# Designing a minibinder for a Campylobacter DUF2249 protein

Our target is a DUF2249 domain-containing protein from Campylobacter: MSDFFKDAEQFNAEGATVPFYRYSEGGVNFVGFDSRPCVLPEPMINALVAIKFANQNTKIVMVNHKFPAGLIPKIEEQFDVEREDLEGGAVKMTFSLKQGADVKNVDTSLCH

We start from this minibinder: SLFEKAKKLAKELLRELESGEPDPRKAIKDFIKKMSKVIKDVEKVLEEDGSESEKDLESILKFLVKFLQKNIDNPKKVKVILKIIIVILSDEQ

The predicted pose of the binder on its target:
């Protein structure tokens, strides 16, 4: 069980390799997951599944054992990226759709 | 290259599943056999003169085979993972 999502509703997203969590805070919806115990290719898989849930009122939270350098270039045109450094080089990333952006402009073929 | 061979196999299975393959379980089993041979070739390269890219390839392909074994009766999940793996393999060039 992830300590970042302890009180959130757990659900299984199609294609994901870890549980996903959804919650609301201050009128904003969040979908999050914890990839810290994962190895390649799972963190990338989970991130690409997760971003499909984003909309103008839903942000994505990714906890990972290191900064996901391969992911950022794929999403940064459509998402504002926030980074919080954790112990041991781990990070908590928050992805927010830019105003007027649509997840359809990110390669949606990965989720079908 | 081994990357190209793996990518070609993954694209082939994805096409079969998207076109309505009548026996998806057999198609997935046949893919697992073919990919296991590629994994053995990667392991041989790693024993002699492996690089970080071949280590990453081994990790990706072993994950793919294991995922397909666990989800052999869910071709919808298999299609999703194949699409993602093809993207990842294309980026590791």
């Amino acid at each position: 069980m992830s300590d970042f999502f302890k009180d959130a509703e757990q659900f299984n997203a199609e294609g994901a390799t870890v549980p996903f969590y959804r919650y609301s805070e201050g009128g904003v919806n969040f979908v999050g997951f914890d990839s810290r115990p994962c190895v390649l290719p799972e963190p990338m898989i989970n991130a690409l599944v997760a971003i499909k849930f984003a909309n103008q009122n839903t942000k994505i939270v990714m906890v990972n054992h290191k900064f996901p350098a391969g992911l950022i270039p794929k999403i940064e045109e459509q998402f504002d990226v926030e980074r919080e450094d954790l112990e041991g080089g781990a990070v908590k990333m928050t992805f927010s759709l830019k105003q007027g952006a649509d997840v359809k402009n990110v390669d949606t073929s990965l989720c079908h | 290259s081994l990357f190209e061979k793996a990518k070609k196999l993954a694209k082939e299975l994805l096409r079969e599943l998207e076109s309505g393959e009548p026996d998806p379980r057999k198609a997935i089993k046949d893919f697992i056999k073919k990919m296991s041979k590629v994994i053995k070739d990667v392991e041989k390269v790693l024993e002699e003169d492996g690089s970080e890219s071949e280590k990453d390839l081994e990790s990706i392909l072993k994950f793919l085979v294991k995922f397909l074994q666990k989800n052999i009766d869910n071709p919808k999940k298999v299609k999703v993972i194949l699409k993602i793996i093809i993207v990842i393999l294309s980026d590791e060039q």

Every structure and effect here is a computer prediction, with nothing measured in a lab.

## Helix 3 and the target's Leu40–Pro41 loop

Our first design makes three replacements in the binder: Ser59→Lys, Phe63→Met and Lys83→Asp. On helix 3, Ser59 hydrogen-bonds to the backbone of target Leu40, and Phe63 rests against target Thr17, Pro41, Glu42 and Ile45. Lys83, on helix 4, only grazes the target's C-terminal end.

Together, these are expected to reduce affinity sharply. No reliable binding pose emerges, so we have no new contacts to inspect. A flexible methionine may be a poor substitute for a broad aromatic ring, though we can't separate that from the two changes in charge.

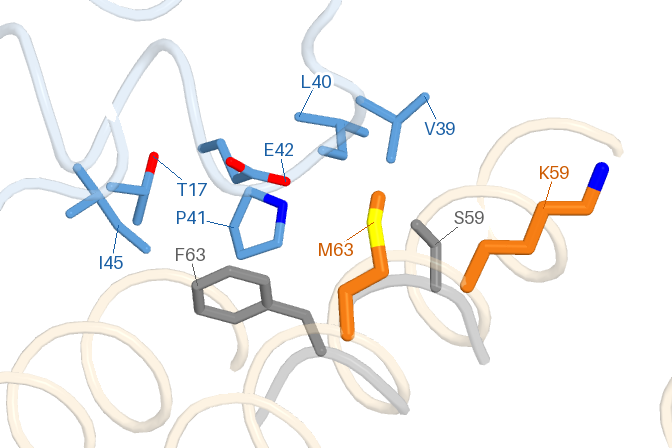
Phe63→Met and Ser59→Lys near target Thr17, Leu40, Pro41 and Ile45, with old side chains in gray, new ones in orange and target residues in blue. Each close-up shows one of several predicted models, with close polar atoms joined by dashes; the text counts only contacts that most of the models share.

Back on the starting binder, we try Glu12→Lys, Ser59→Gln and Val80→Ile. Glu12 has no lasting contact with the target, Ser59 has its backbone hydrogen bond, and Val80, on helix 4, just brushes target Glu14 and Gly15.

This design is expected to enhance affinity greatly, and it becomes the current lead. Gln59 keeps the hydrogen bond and also leans against Leu40. Ile80 settles against target Glu14, which gains a salt bridge to binder Lys76. The longer side chains at 59 and 80 plausibly close small gaps, but neither can claim the gain alone.

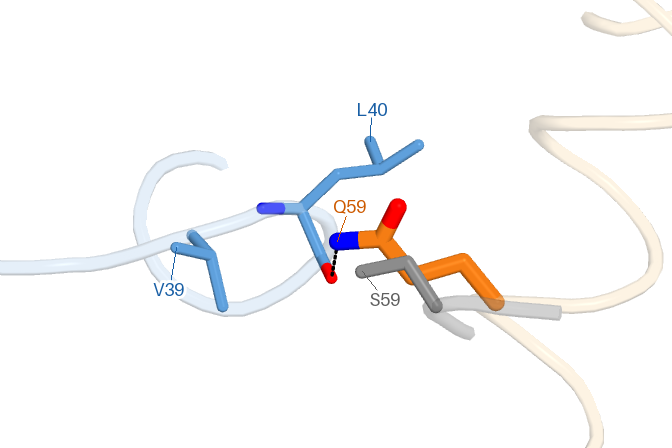
Ser59→Gln beside target Val39 and Leu40.

Carrying those three forward, we add Lys11→Val, Gln59→Trp and Ile86→Arg. Lys11 lightly touches target His112, Gln59 holds target Leu40, and Ile86 has no regular partner on the target.

The combination is expected to hurt badly, and the binder can no longer be placed with confidence. Tryptophan may be too bulky for the spot beside the loop, and arginine could disturb the binder's own packing.

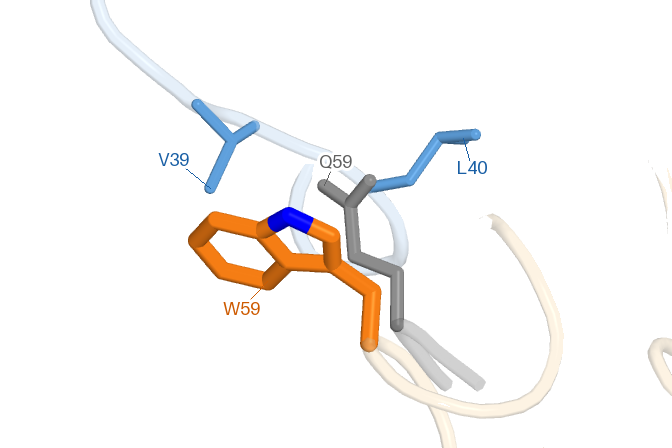
Gln59→Trp beside target Val39 and Leu40.

Now consider Phe63→Asp, Ile80→Val and Ile81→His. In the current lead, Phe63 covers the patch around target Pro41 and Ile45, Ile80 meets target Glu14, and Ile81 also lies against Ile45.

We expect a large loss of affinity here, and no dependable pose is found. Burying a charged or polar group costs its interactions with water, so aspartate and histidine probably suit this largely nonpolar patch poorly. The aspartate would also sit near the negative charge of target Glu42.

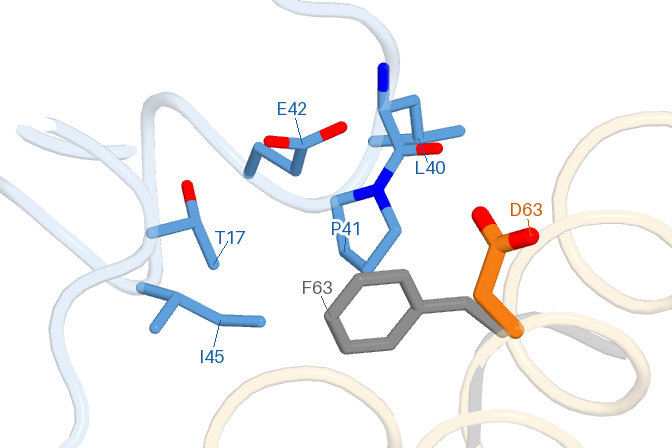
Phe63→Asp among target Thr17, Pro41, Glu42 and Ile45.

What about Leu14→Phe, Gln59→Glu and Phe63→Val? Binder Leu14, on helix 1, makes no steady target contact, while Gln59 and Phe63 engage target Leu40 and Pro41, respectively.

These replacements are expected to reduce affinity severely, and they leave the pose uncertain. Valine is hydrophobic but probably too small to span what the ring covers, and glutamate lacks glutamine's side-chain hydrogen-bond donor. Either could contribute.

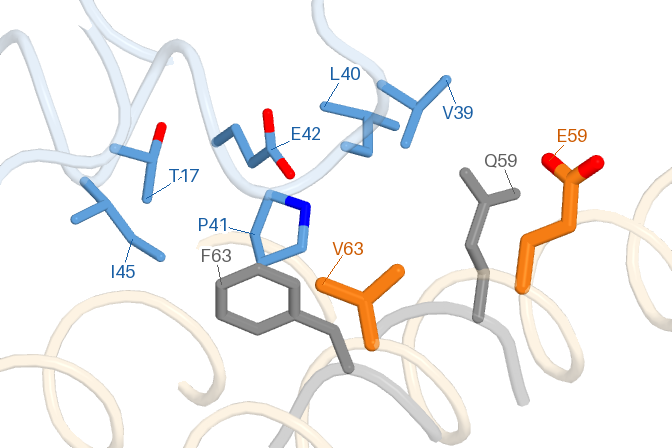
Phe63→Val and Gln59→Glu with target Thr17, Leu40, Pro41 and Ile45.

## Helix 4, target Ile45 and the Leu40 edge

The next design combines Leu14→Trp, Ile80→Ser, Ile81→Leu and Ser90→Gly. Of the old residues, only the isoleucines touch the target consistently, Ile80 at Glu14 and Ile81 at Ile45.

This is expected to hurt a great deal. Leu81 still reaches Ile45, and binder Lys83 picks up target Cys111, but Ser80 holds on to nothing. Binder Lys76 stops packing against Glu14, while target Leu40 loses its hydrogen bond from Gln59 and its contact with Ile60. The interface seems to loosen at both target loops.

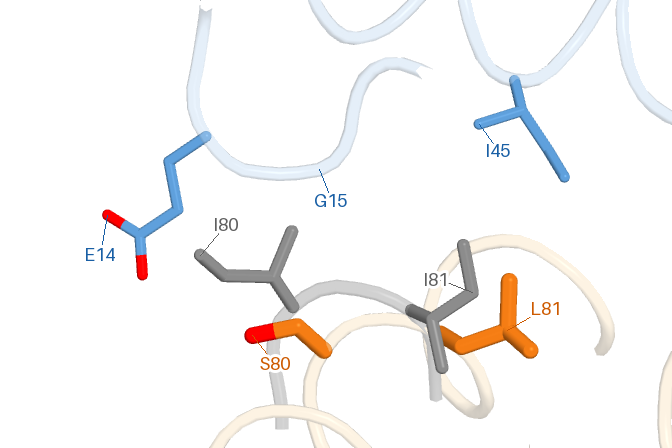
Ile81→Leu and Ile80→Ser near target Glu14, Gly15 and Ile45.

We turn to Gln59→Met, Ile80→Asn and Val87→Asp. The outgoing residues contact target Leu40, Glu14 and Lys74, in that order.

Affinity is expected to fall steeply, and there is no trustworthy pose to examine. You might imagine Asp87 pairing with Lys74, but we have no evidence that it does. Giving up nonpolar packing at 80 and 87, along with the amide at 59, is a plausible cost.

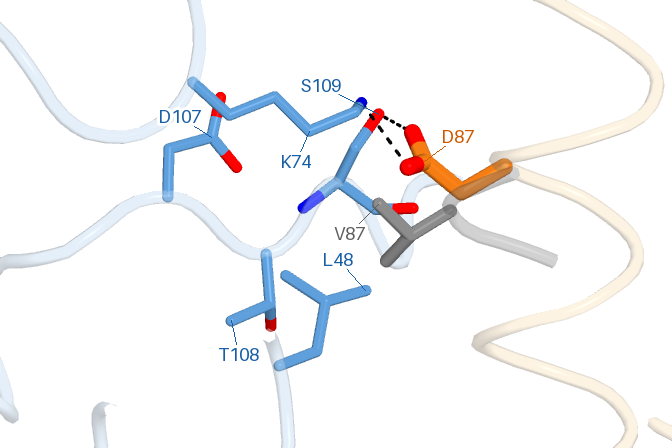
Val87→Asp near target Leu48, Lys74 and Asp107.

Take Lys11→Glu, Leu14→Ile, Asp56→Leu and Ile86→Met. Asp56, on helix 3, sits against target Leu40, Lys11 skims target His112, and the other two have no stable target contact.

The set is expected to reduce affinity substantially. None of the new residues engages the target steadily, and Leu40 also loses its packing with binder Gln59 and Ile60, although binder Ile88 gains target Pro41. The looser hold on Leu40 may explain the result. Notice that putting one leucine near another doesn't guarantee that they meet.

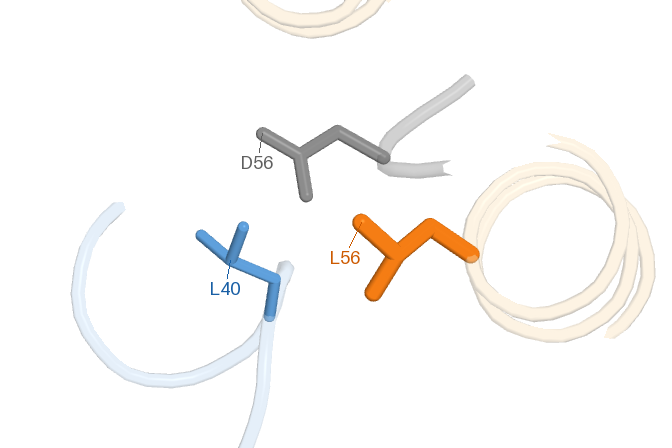
Asp56→Leu beside target Leu40.

Leu14→Ile and Ile86→Met appear again, now with Ile60→Val and Val87→Ile. Ile60 lies across target Leu40 and Pro41, and Val87 touches target Lys74.

This design is expected to hurt, though less than the previous one. Val60 keeps both partners, and Ile87 reaches target Leu48 and Leu110 as well as Lys74. The contacts don't explain this loss.

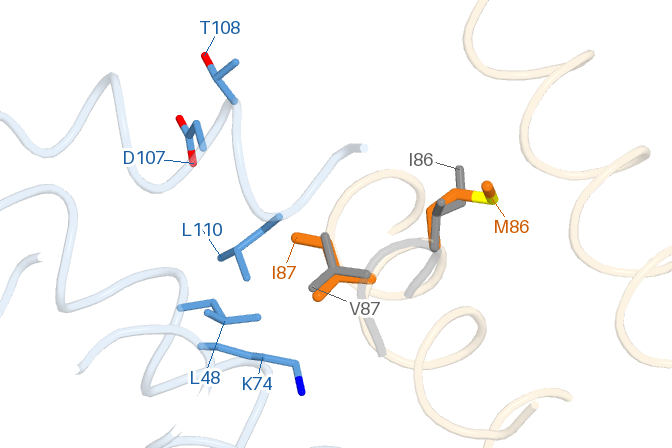
Val87→Ile and Ile86→Met with target Leu48, Lys74 and Leu110.

Next come Leu14→Phe, Ile84→Leu and Ile85→Glu. Ile84 nestles against Ile45 and Leu48 on the target's helix, Ile85 is just within reach of target Pro41 and Ile45, and Leu14 has no target partner.

A large drop in affinity is expected. Phe14 finds target Cys111, but Leu84 retains only Leu48, and Glu85 stays at the margin. Binder Gln59 loses its hydrogen bond, and Lys76 its packing against target Glu14. Isoleucine's branching may fit better at 84, and a charge at 85 may be unwelcome beside nonpolar residues.

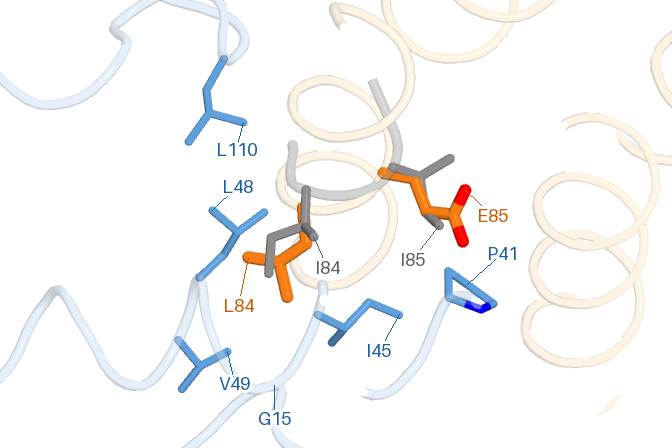
Ile84→Leu and Ile85→Glu facing target Pro41, Ile45 and Leu48.

Staying on helix 4, we try Lys77→Gly, Ile84→Arg and Ile85→Tyr. Lys77 grazes target Glu14, while the two isoleucines face the surface around target Ile45.

These are expected to hurt severely, and no convincing complex forms in the prediction. Arginine would bring a charge to a hydrophobic patch, tyrosine could crowd it, and glycine tends to destabilize helices.

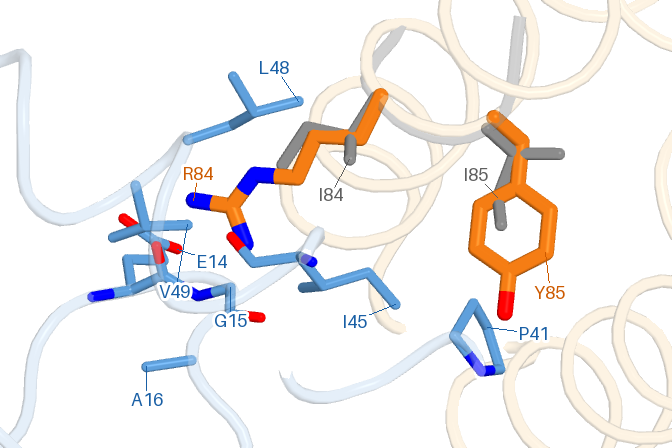
Ile84→Arg and Ile85→Tyr near target Pro41, Ile45, Leu48 and Val49.

## The target's Glu14–Gly15 loop and the neighboring patch

Our next design has Lys11→Glu, Gln59→Asp and Ile80→Tyr. Recall that Lys11 brushes target His112, Gln59 hydrogen-bonds to target Leu40, and Ile80 rests on target Glu14.

Affinity is expected to stay about the same, so we keep the current lead. The pose shifts, however: Asp59 meets target Val39, and Tyr80 lies against target Leu110. Binder Lys76 lets go of Glu14, and target Pro41 trades binder Ile60 for Ile85 and Ile88. The new contacts apparently offset the lost ones.

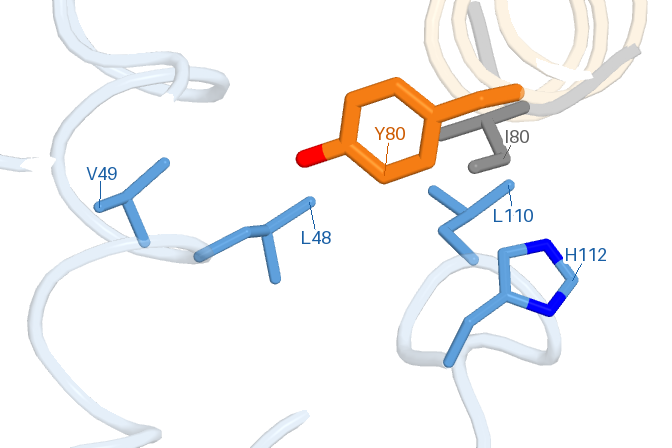
Ile80→Tyr with target Leu48, Val49, Leu110 and His112.

Now we try Gln59→Ala, Lys76→Pro and Ile80→Thr. Gln59 holds target Leu40, while Lys76 and Ile80 both press against target Glu14, the lysine adding its salt bridge.

This trio is expected to reduce affinity greatly. Ala59 scarcely reaches its loop, neither Pro76 nor Thr80 keeps a steady contact, and binder Phe63 loses target Glu42. Weakening the hold on both loops at once is the likely problem.

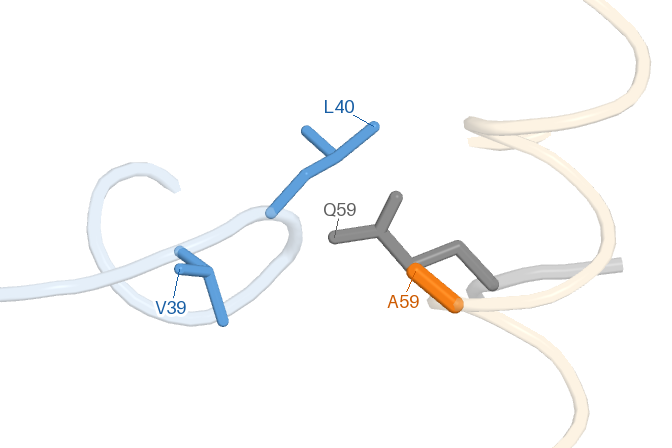
Gln59→Ala beside target Val39 and Leu40.

Another design puts Lys76→Pro together with Asp56→Asn and Ile81→Val. The old residues touch target Glu14, Leu40 and Ile45, respectively.

This one is expected to help, and all three replacements enter the current lead. Asn56 stays on Leu40, Val81 sits against target Gly15, and target Pro41 gains binder Ile85 while losing Ile60. Pro76 hardly touches Glu14, so the salt bridge appears dispensable. Perhaps the smaller valine lets helix 4 settle closer to the loop, but we haven't tested it alone.

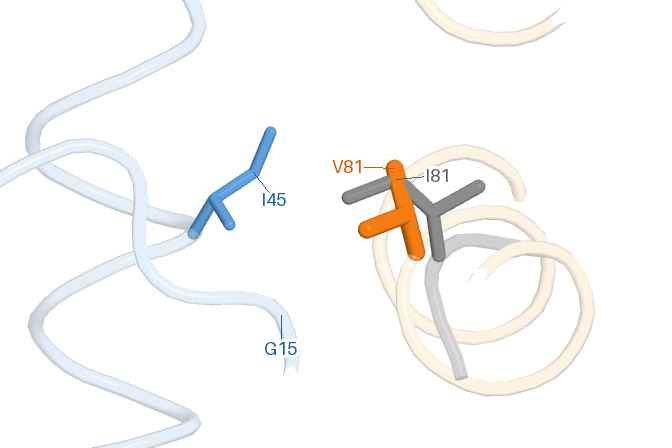
Ile81→Val near target Gly15 and Ile45.

From there we make Pro76→Lys, Lys77→Ala, Ile85→Val and Ile88→Met. Pro76 skims target Glu14, and Lys77 now lies against Glu14 and Gly15. Both isoleucines contact target Pro41, with Ile88 also reaching Met44.

The design is expected to enhance affinity, so it takes over as the current lead. Lys76 packs against Glu14 again and Met88 keeps Pro41 and Met44, while Ala77 and Val85 make only glancing contact. Elsewhere, binder Ile60 regains Pro41, Phe67 meets target Gly15, and binder Asn74 hydrogen-bonds to Glu14. Trimming two side chains may let their neighbors fit more snugly.

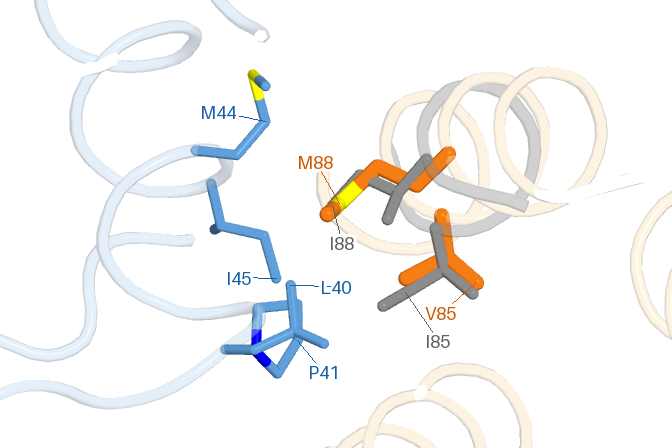
Ile88→Met and Ile85→Val with target Pro41, Met44 and Ile45.

With those in place, we try Phe63→Val, Ala77→Val and Val81→Ile. Phe63 still spans target Thr17, Pro41, Glu42 and Ile45. Ala77 brushes the target's Glu14–Gly15 loop, and Val81 touches Gly15 and Ile45.

These replacements are expected to hurt greatly, and the pose becomes unreliable. Losing the aromatic ring is again a suspect, although added bulk at 77 and 81 could also push the loop away.

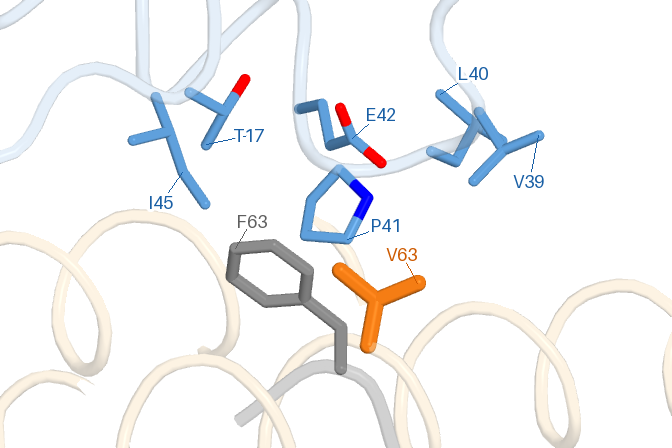
Phe63→Val among target Thr17, Pro41, Glu42 and Ile45.

## The whole interface

Our best design overall is the one that introduces Ala77, Val85 and Met88, and its predicted binding is far better than the starting binder's. It also carries Lys12, Asn56, Gln59, Ile80 and Val81, with the original Lys76 restored.

Here is its sequence: SLFEKAKKLAKKLLRELESGEPDPRKAIKDFIKKMSKVIKDVEKVLEEDGSESEKNLEQILKFLVKFLQKNIDNPKAVKIVLKIVIVMLSDEQ

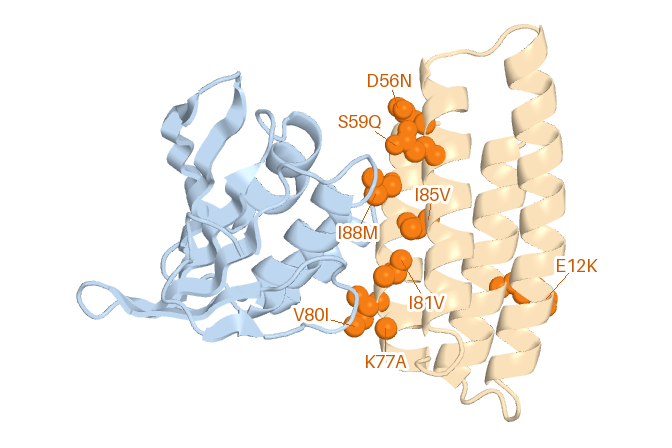
The final complex, with the target in pale blue, the binder in pale orange and side chains that differ from the start as orange spheres.

So what does this target want? The predictions favor a hydrophobic center on binder helices 3 and 4: an aromatic Phe63 over target Pro41 and Ile45, Ile60 on Leu40 and Pro41, and Ile84 on Ile45 and Leu48. Binder Val87 and Met88 extend that surface, and Asp91 forms a salt bridge with target Lys74.

At target Leu40, they favor polar residues that also pack, namely Asn56 and a hydrogen-bonding Gln59. At the target's Glu14–Gly15 loop, they favor packing from Phe67, Lys76, Ile80 and Val81, plus a hydrogen bond from binder Asn74, alongside compact side chains at 77 and 85.

They disfavor designs that lose the ring at 63, put small polar residues at 80, or bring charge to 84, 85 or 87. Because every design changes several residues at once, each of these preferences remains an inference.